# A helical minibinder against an NlpC/P60 domain

A tyrosine in one of the target's loops offers both an aromatic face to pack against and a hydroxyl to hydrogen bond with. The target is an NlpC/P60 domain-containing protein from Methylobacterium frigidaeris, and the binder has 63 residues, forming two helices and a tail. All structures and binding effects described here are predicted by computation, and none is measured.

Target sequence: MKSKVGWDTSDGPDGGNLACAWAVRHLVHDALKRWITRSDYTPTVYSELQSCFGEASDESDVPNGGIIISPTAMVKLPNGKRIRRIGHIGLLGSGSGGTRLIYSNKSSTARWAQSHTIDKWKSYYGGRGLKVLYYPLPHKGAQADS

Starting binder: QTRDMIINALAWNMMDRVDKLLMKLINHPDSPEYKRLYEMFIAAHRIVKRISRKIDGPGDDAQ

The predicted pose of the binder on its target:
């Protein structure tokens, strides 16, 4: 994932503007020859991860190349109204704790990037009321061994 | 505005339903039905992203 920084994801959905899950699944497929998911929709990817693992892992238990995901979800605003907030998915890199690196697609540039640290991801996605979850790569996805 | 919230909710419901249909057709990704549904998925996403920016501020890539 680090060696792929700058990878052009504009071949992904909507010219790279809907490519967070698409980029992850293609990078993992290129590296491991497995499709960990066939969905480009983070609620579906999250549902698949829950089916494989159940409870999410502690961050420290997930090796480099594992998943960080904040699935798209309904969030209650202070005024009592509910809205859906767009989530994100990425791959964990080197480091530990809040400074651990995260790699993901940046839709503004349609490029795979070192986009966050865990602190920044938690501040943004967690701060907007979304879950922040860590999973190892599944050994089997919907298309992993077929 | 309330109109924007309604349109946003409808577009999200479209994404939910279309993704479920795409997963049912996952073994036929080259079929015209799959391709049409995928275009609908992208179209709905453009709506939700645009309205979400309007009602909730710019997205993550604004860092």

Target residues are labelled as such, and all others belong to the binder. At the start, Met15, Asp16 and Asp19 of helix 1 and Phe41 of helix 2 surround that tyrosine, target Tyr41. Each trial is compared with the working design, the best so far, and its substitutions carry forward only where stated.

## Helix 2 and the tail

Trial 1 combines Tyr38Phe and Asp56Gly in helix 2 with Asp60Glu and Gln63Arg in the tail, and scores far below the starting design. Originally, Tyr38 hydrogen bonds to target Asp40, Asp56 forms salt bridges with target Arg85 and Arg128, and Asp60 hydrogen bonds to target His116 and Tyr125. Removing or shifting these polar groups could be costly, but the variant has no reliable pose to show which matters.

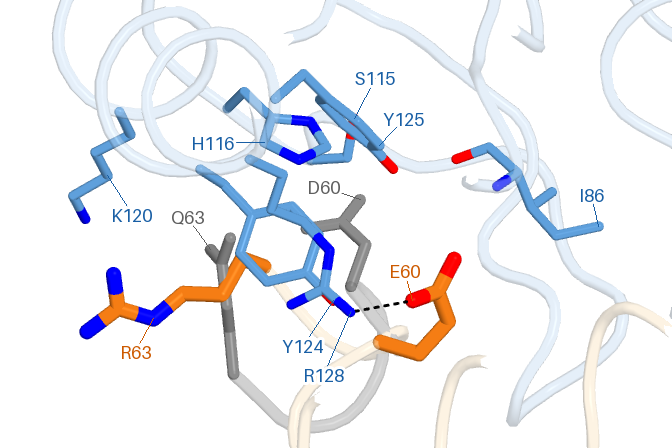
Gln63Arg and Asp60Glu near target His116, Tyr124 and Tyr125, with old side chains in gray, new ones in orange and target residues in blue. Throughout, dashed lines are the polar contacts of just the one model drawn; the text follows the consensus of the predictions, so the two can differ.

Trial 2, Ala62Gly in the tail, leaves predicted affinity about the same. Ala62 has no persistent contact, whereas the glycine backbone hydrogen bonds to target Ser107. Asp61 gains a bond to target Ser108 and Lys49 loses its bond to target Ser107, so the changes may cancel.

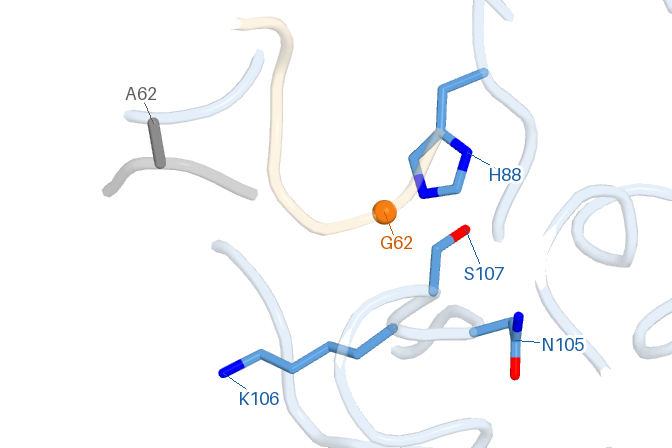
Ala62Gly near target Lys106 and Ser107, with the old binder laid onto the new pose.

In trial 3, the tail substitutions Gly59Glu and Asp60Pro are predicted to destabilize the complex. Gly59 only grazes target Tyr124, but Asp60 packs against target Tyr124 and Tyr125 alongside its hydrogen bonds. Proline has no carboxylate and restricts the backbone, a plausible cost, though the new pose is uncertain.

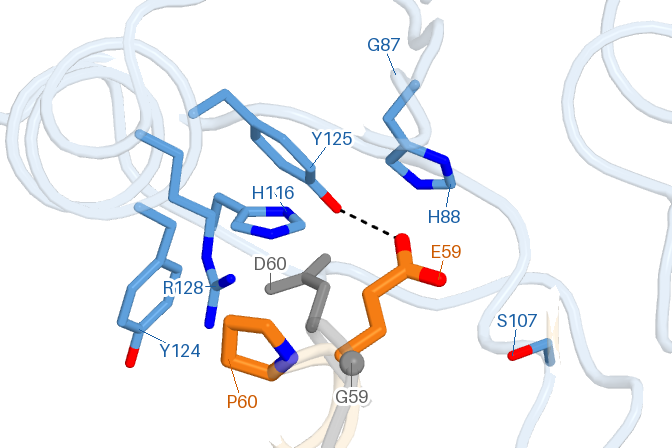
Asp60Pro and Gly59Glu near target His116, Tyr124 and Tyr125.

Trial 4 makes Met15Phe in helix 1 and Phe41Val, Ile55Lys and Asp56Met in helix 2, and predicted affinity decreases sharply. Met15 and Phe41 both rest on target Tyr41, so their replacements may spoil the fit around that ring. Positions 55 and 56, beside target Ile83, change too, and without a dependable pose the cause stays open.

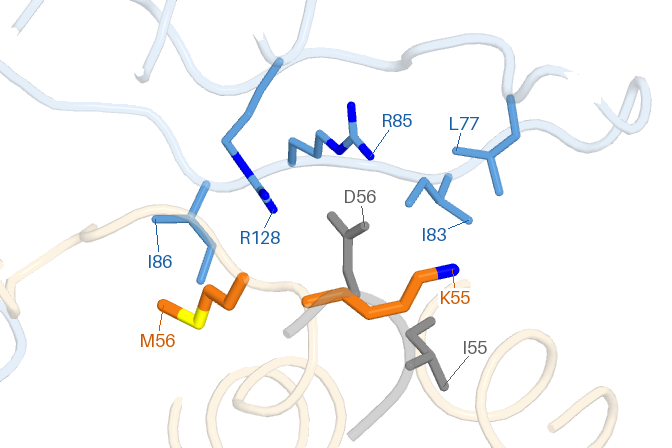
Asp56Met and Ile55Lys near target Ile83, Arg85 and Arg128, with the variant laid onto the earlier pose.

Leu37Ala, in trial 5, is predicted to be harmless but no improvement. Neither side chain at this helix 2 position keeps contact with the target. The distant Asp61 gains bonds to target Lys106 and Ser108 with no evident benefit.

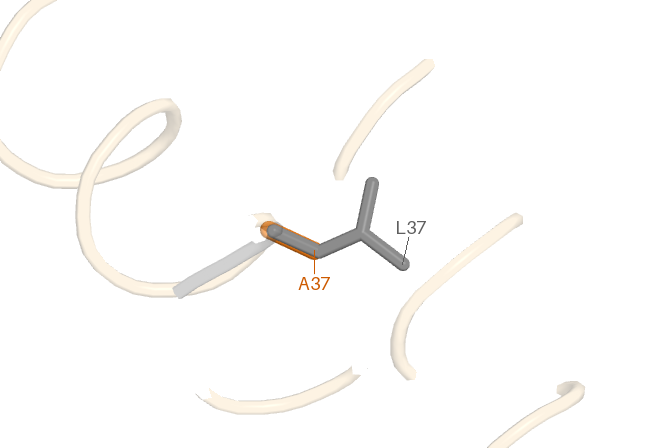
Leu37Ala, with no target residue close enough to be drawn.

## The helix 1 face and neighbouring loops

Trial 6 pairs Asn8Tyr in helix 1 with Ile26Val in the loop after it, and scores above the starting design. Asn8 makes no lasting contact, while Tyr8 packs on target Arg84 and hydrogen bonds to its backbone. Val26 meets target Arg38 as isoleucine did, and Trp12 gains packing on target Tyr41. The tyrosine's longer reach is a plausible source of the gain, although it is not tested alone. Both substitutions enter the working design.

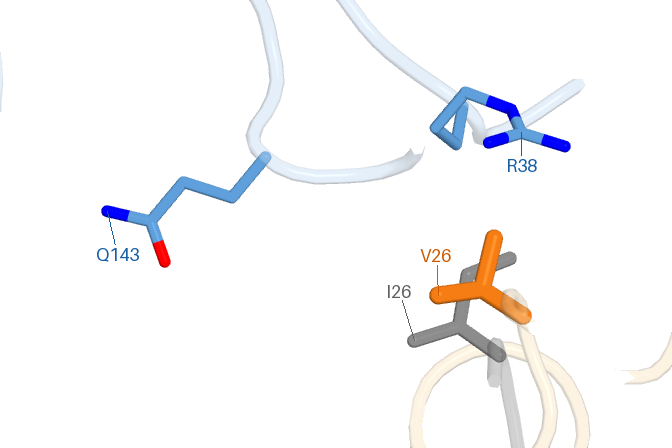
Ile26Val beside target Arg38 and Gln143.

With Asn27Phe and Ile42Pro, trial 7 scores below the working design. Loop position 27 only brushes the target with either residue. In helix 2, Ile42 covers target Pro13 and Asp14, but proline keeps only the latter, and Tyr38 also leaves target Pro13. Proline may distort the helix as well as reducing packing.

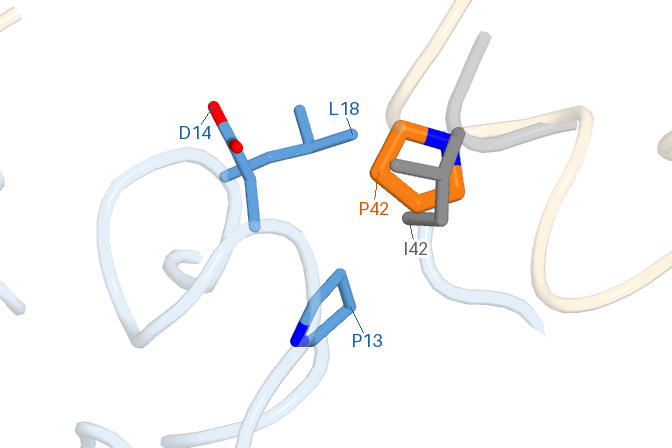
Ile42Pro near target Pro13, Asp14 and Leu18.

Trial 8 tests Tyr8Arg, which is predicted to be very harmful. The ring lying against target Arg84 gives way to a positive charge, so repulsion is a possible cause. The model cannot place this variant with confidence.

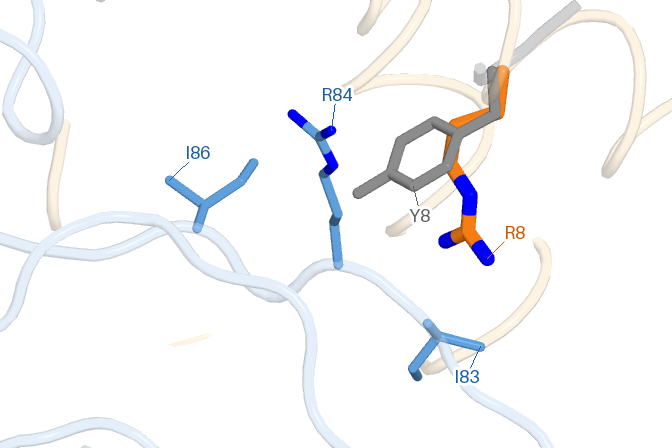
Tyr8Arg near target Ile83, Arg84 and Ile86.

Trial 9 returns to Ala62Gly, and predicted affinity increases. Both residues only skim the surface around target His88 and Lys106, but Asp61 now packs on target Lys106. Glycine's flexibility may help the tail settle. The substitution is kept, and its neutral result in trial 2 suggests that the benefit depends on the surrounding sequence.

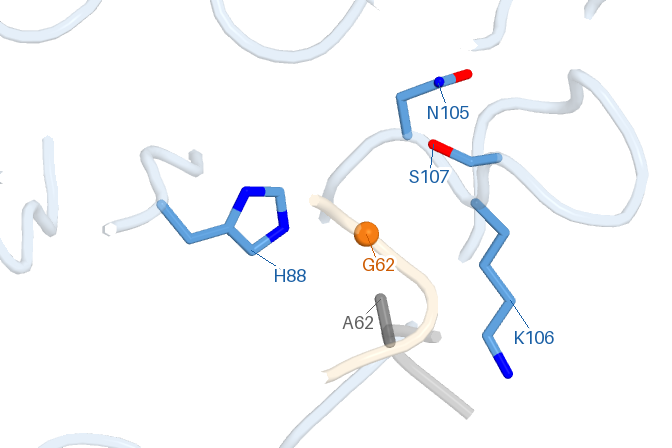
Ala62Gly near target His88, Lys106 and Ser107, with the old binder laid onto the new pose.

Together, Tyr8Arg, Trp12Phe, Asn27Asp and Asp56Leu are predicted to destabilize the complex in trial 10. Arg8 retains the bond to the backbone of target Arg84, so arginine can be accommodated here. Phe12 loses tryptophan's contact with target Tyr41, Asp27 has no regular partner, and Leu56 gives up the salt bridges. Asp60 also loses bonds to target His116 and Tyr124, leaving several possible causes.

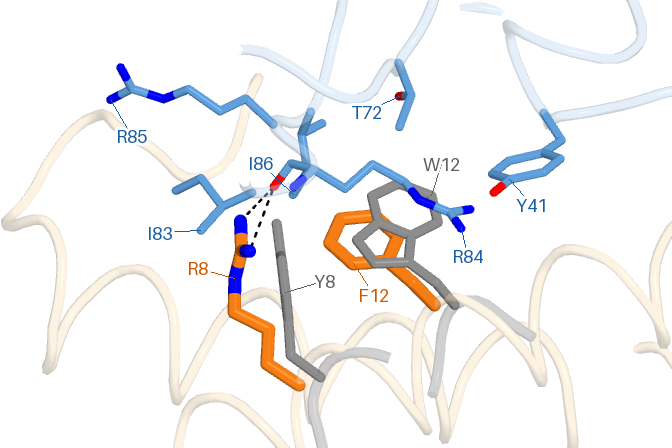
Trp12Phe and Tyr8Arg near target Tyr41, Thr72, Arg84 and Ile86.

## The tail and the target's arginine patch

Gly59Asp in trial 11 scores below the working design. Where glycine grazes target Tyr124, aspartate hydrogen bonds to target Ser107. However, Asp61 loses its backbone bonds to that serine, and Gln63 comes off target Ile86. The new bond appears to come at the expense of the tail's existing arrangement.

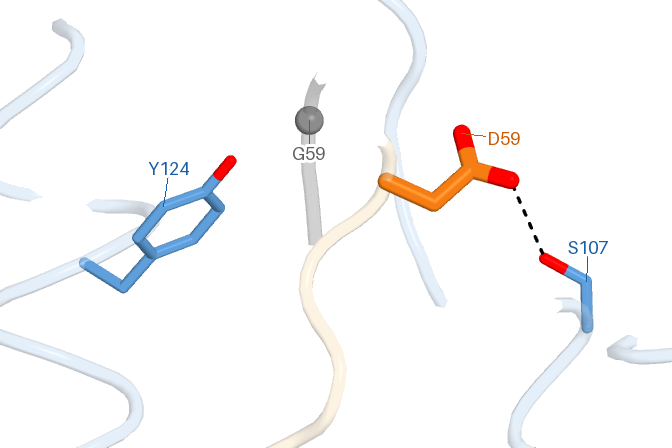
Gly59Asp near target Ser107 and Tyr124.

Trial 12 isolates Asp56Leu, and predicted affinity decreases steeply. Leucine packs on target Leu77, Ile83 and Arg85, but cannot form aspartate's salt bridges to target Arg85 and Arg128. Further along, Asp60 loses hold of target Tyr125 and Asp61 of target Lys106. In this sequence, the extra packing seems not to repay the lost bridges and tail contacts.

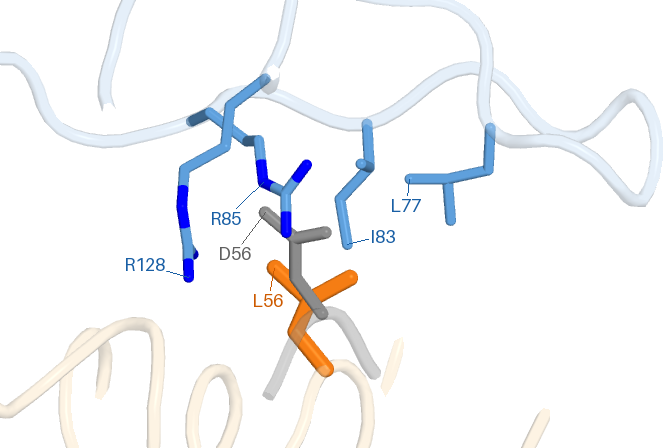
Asp56Leu among target Leu77, Ile83, Arg85 and Arg128.

Trial 13 introduces Tyr8Gly, Asp19Trp, Asp61Ile and Gln63Met, and scores far below the working design. Gone are the ring by target Arg84, the Asp19 carboxylate bonded to target Ser39 and Thr44, and the Asp61 carboxylate by target Ser108. The glutamine resting on target Ile86 changes too. Tryptophan may crowd a small polar site, but no trustworthy pose emerges to check this.

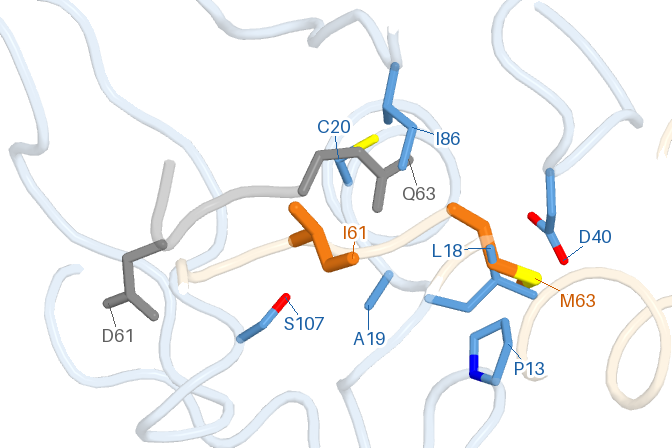
Gln63Met and Asp61Ile near target Leu18, Ile86 and Ser107, with the variant laid onto the earlier pose.

In trial 14, Met5Asn, Asp16Pro, Val26Ala and Asp56Leu are predicted to stabilize the complex, and all are carried forward. Asn5 drops methionine's contact with target Ile83. Pro16 still packs on target Tyr41, but without aspartate's hydrogen bond to it or salt bridge to target Arg84. Ala26 stays on target Arg38, and Leu56 on target Ile83. Trp12 shifts from target Tyr41 and Ile86 to target Ala73, and Tyr8 loses its hydrogen bond.

These contacts, mostly losses, do not explain the gain. Unlike in trials 10 and 12, however, Asp60 keeps its bonds, which may be why Leu56 is tolerated here.

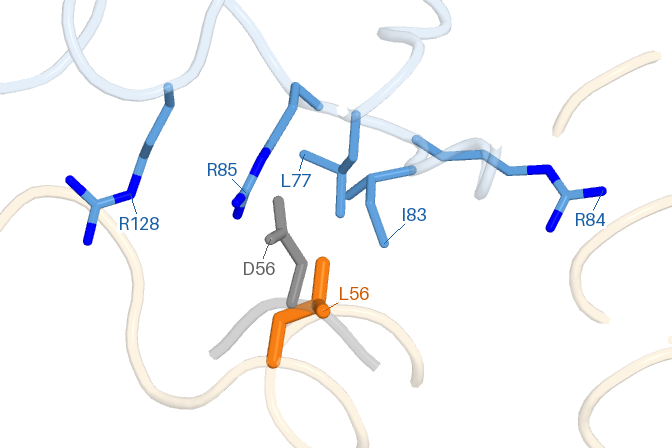
Asp56Leu near target Ile83, Arg85 and Arg128.

The tail pair Gly59Asp and Gln63Asn, in trial 15, is predicted to be very harmful. Asp59 packs on target Tyr124 and Asn63 hydrogen bonds to target Ser107, where the old residues make only glancing contact. These gains do not account for the result, though losing glycine's backbone freedom might.

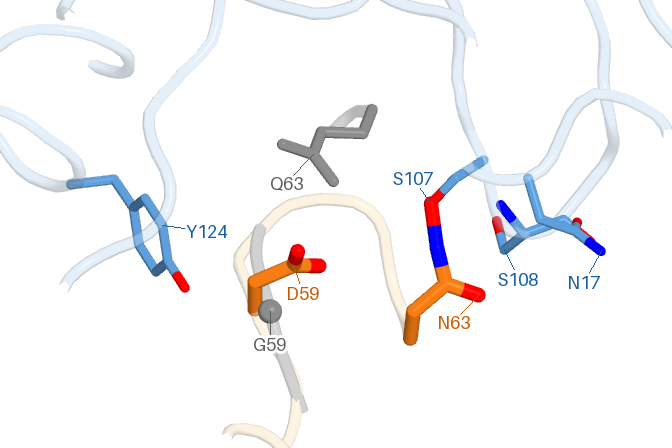
Gln63Asn and Gly59Asp near target Ser107 and Tyr124, with the old binder laid onto the new pose.

Trial 16 makes Pro58Asp in the tail, and predicted affinity decreases greatly. Proline hardly meets target Tyr124, while aspartate forms salt bridges with target Arg85 and Arg128. Meanwhile, Asp60 loses its bonds to target His116 and Tyr125. The arginines may draw the tail out of a more favorable position.

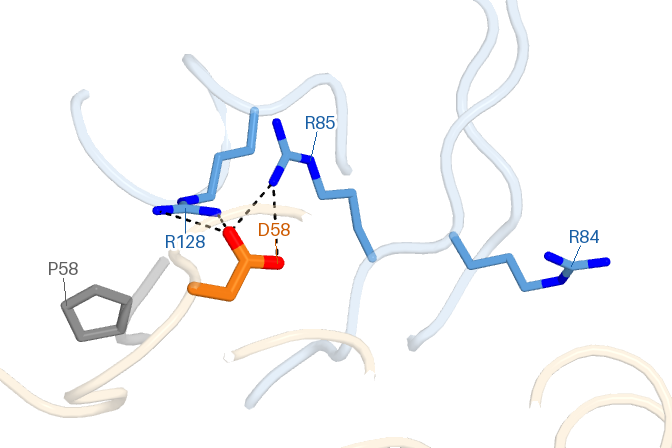
Pro58Asp beside target Arg85 and Arg128.

## The edges of the helical interface

Ala26Val, in trial 17, scores level with the working design, so alanine stays. Both residues pack on target Arg38, suggesting that a methyl group is enough here.

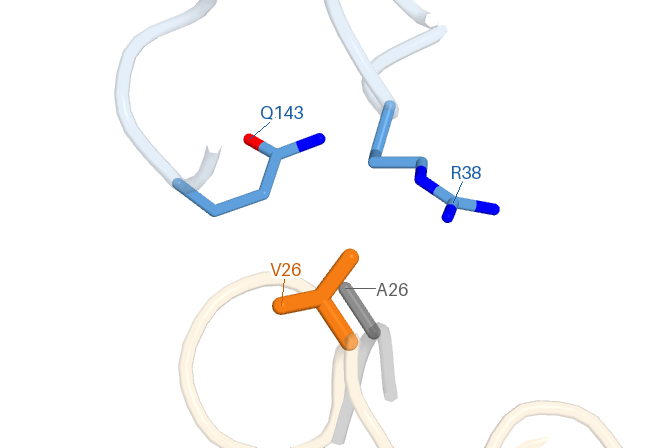
Ala26Val beside target Arg38 and Gln143.

Trial 18 combines Asn5Glu and Ile42Val, which are predicted to destabilize the complex severely. Asn5 has no consistent partner, and Ile42 rests on target Pro13. The shorter valine may cover that proline poorly, but the pose is unreliable and the added charge could also be responsible.

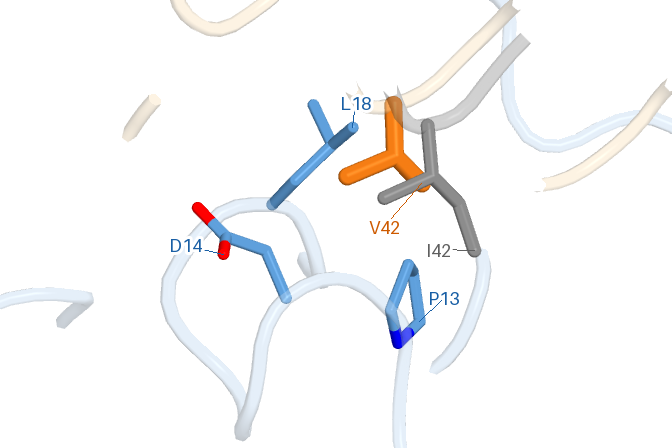
Ile42Val near target Pro13, Asp14 and Leu18.

With Trp12Phe and Gly59Asp, trial 19 scores far below the working design. Phe12 keeps tryptophan's partners, target Thr72, Ala73 and Arg84, and Tyr8 regains its hydrogen bond. Asp59 packs on target Tyr124, but Asp60 loses its bond to target Tyr125. Trial 11 makes the tail substitution the likelier cause, without clearing the smaller ring.

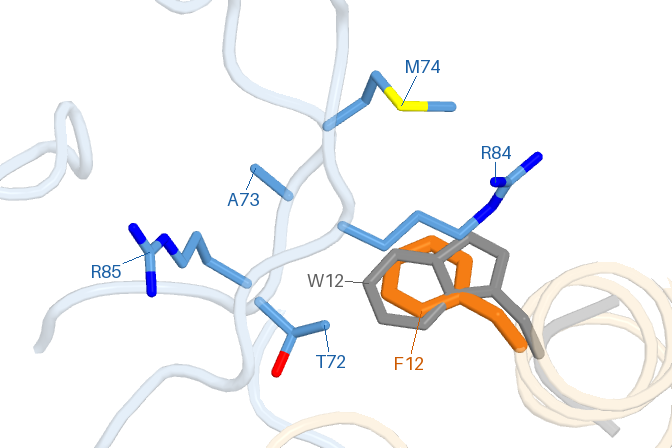
Trp12Phe near target Thr72, Ala73 and Arg84.

## The whole interface

The best design is that of trial 14, which scores far above the start and has a confidently predicted interface. It carries Met5Asn, Asn8Tyr, Asp16Pro, Ile26Ala, Asp56Leu and Ala62Gly.

Final binder: QTRDNIIYALAWNMMPRVDKLLMKLANHPDSPEYKRLYEMFIAAHRIVKRISRKILGPGDDGQ

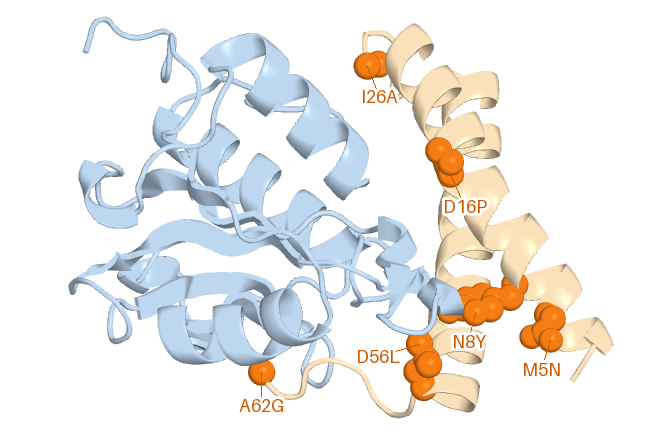
The final complex, with the target in pale blue, the binder in pale orange and side chains that differ from the start as orange spheres.

The predictions favor aromatic residues at positions 8 and 12 against target Arg84, and nonpolar packing around target Tyr41 from Met15, Pro16 and Phe41. Ile42 covers target Pro13, and a small aliphatic residue at position 26 suffices for target Arg38. Polar contacts come from Asp19 to target Ser39 and Thr44, Tyr38 to target Asp40, and Arg46 to target Asp14, though none of these is tested alone.

In the tail, the predictions favor Asp60 bonded to target His116 and Tyr125, with Pro58, Gly59 and Gly62 around it. Leucine at position 56 is favored only in company with the other trial 14 substitutions. The predictions argue against arginine at position 8, aspartate at 58 or 59, and any new contact that displaces Asp60, even a salt bridge.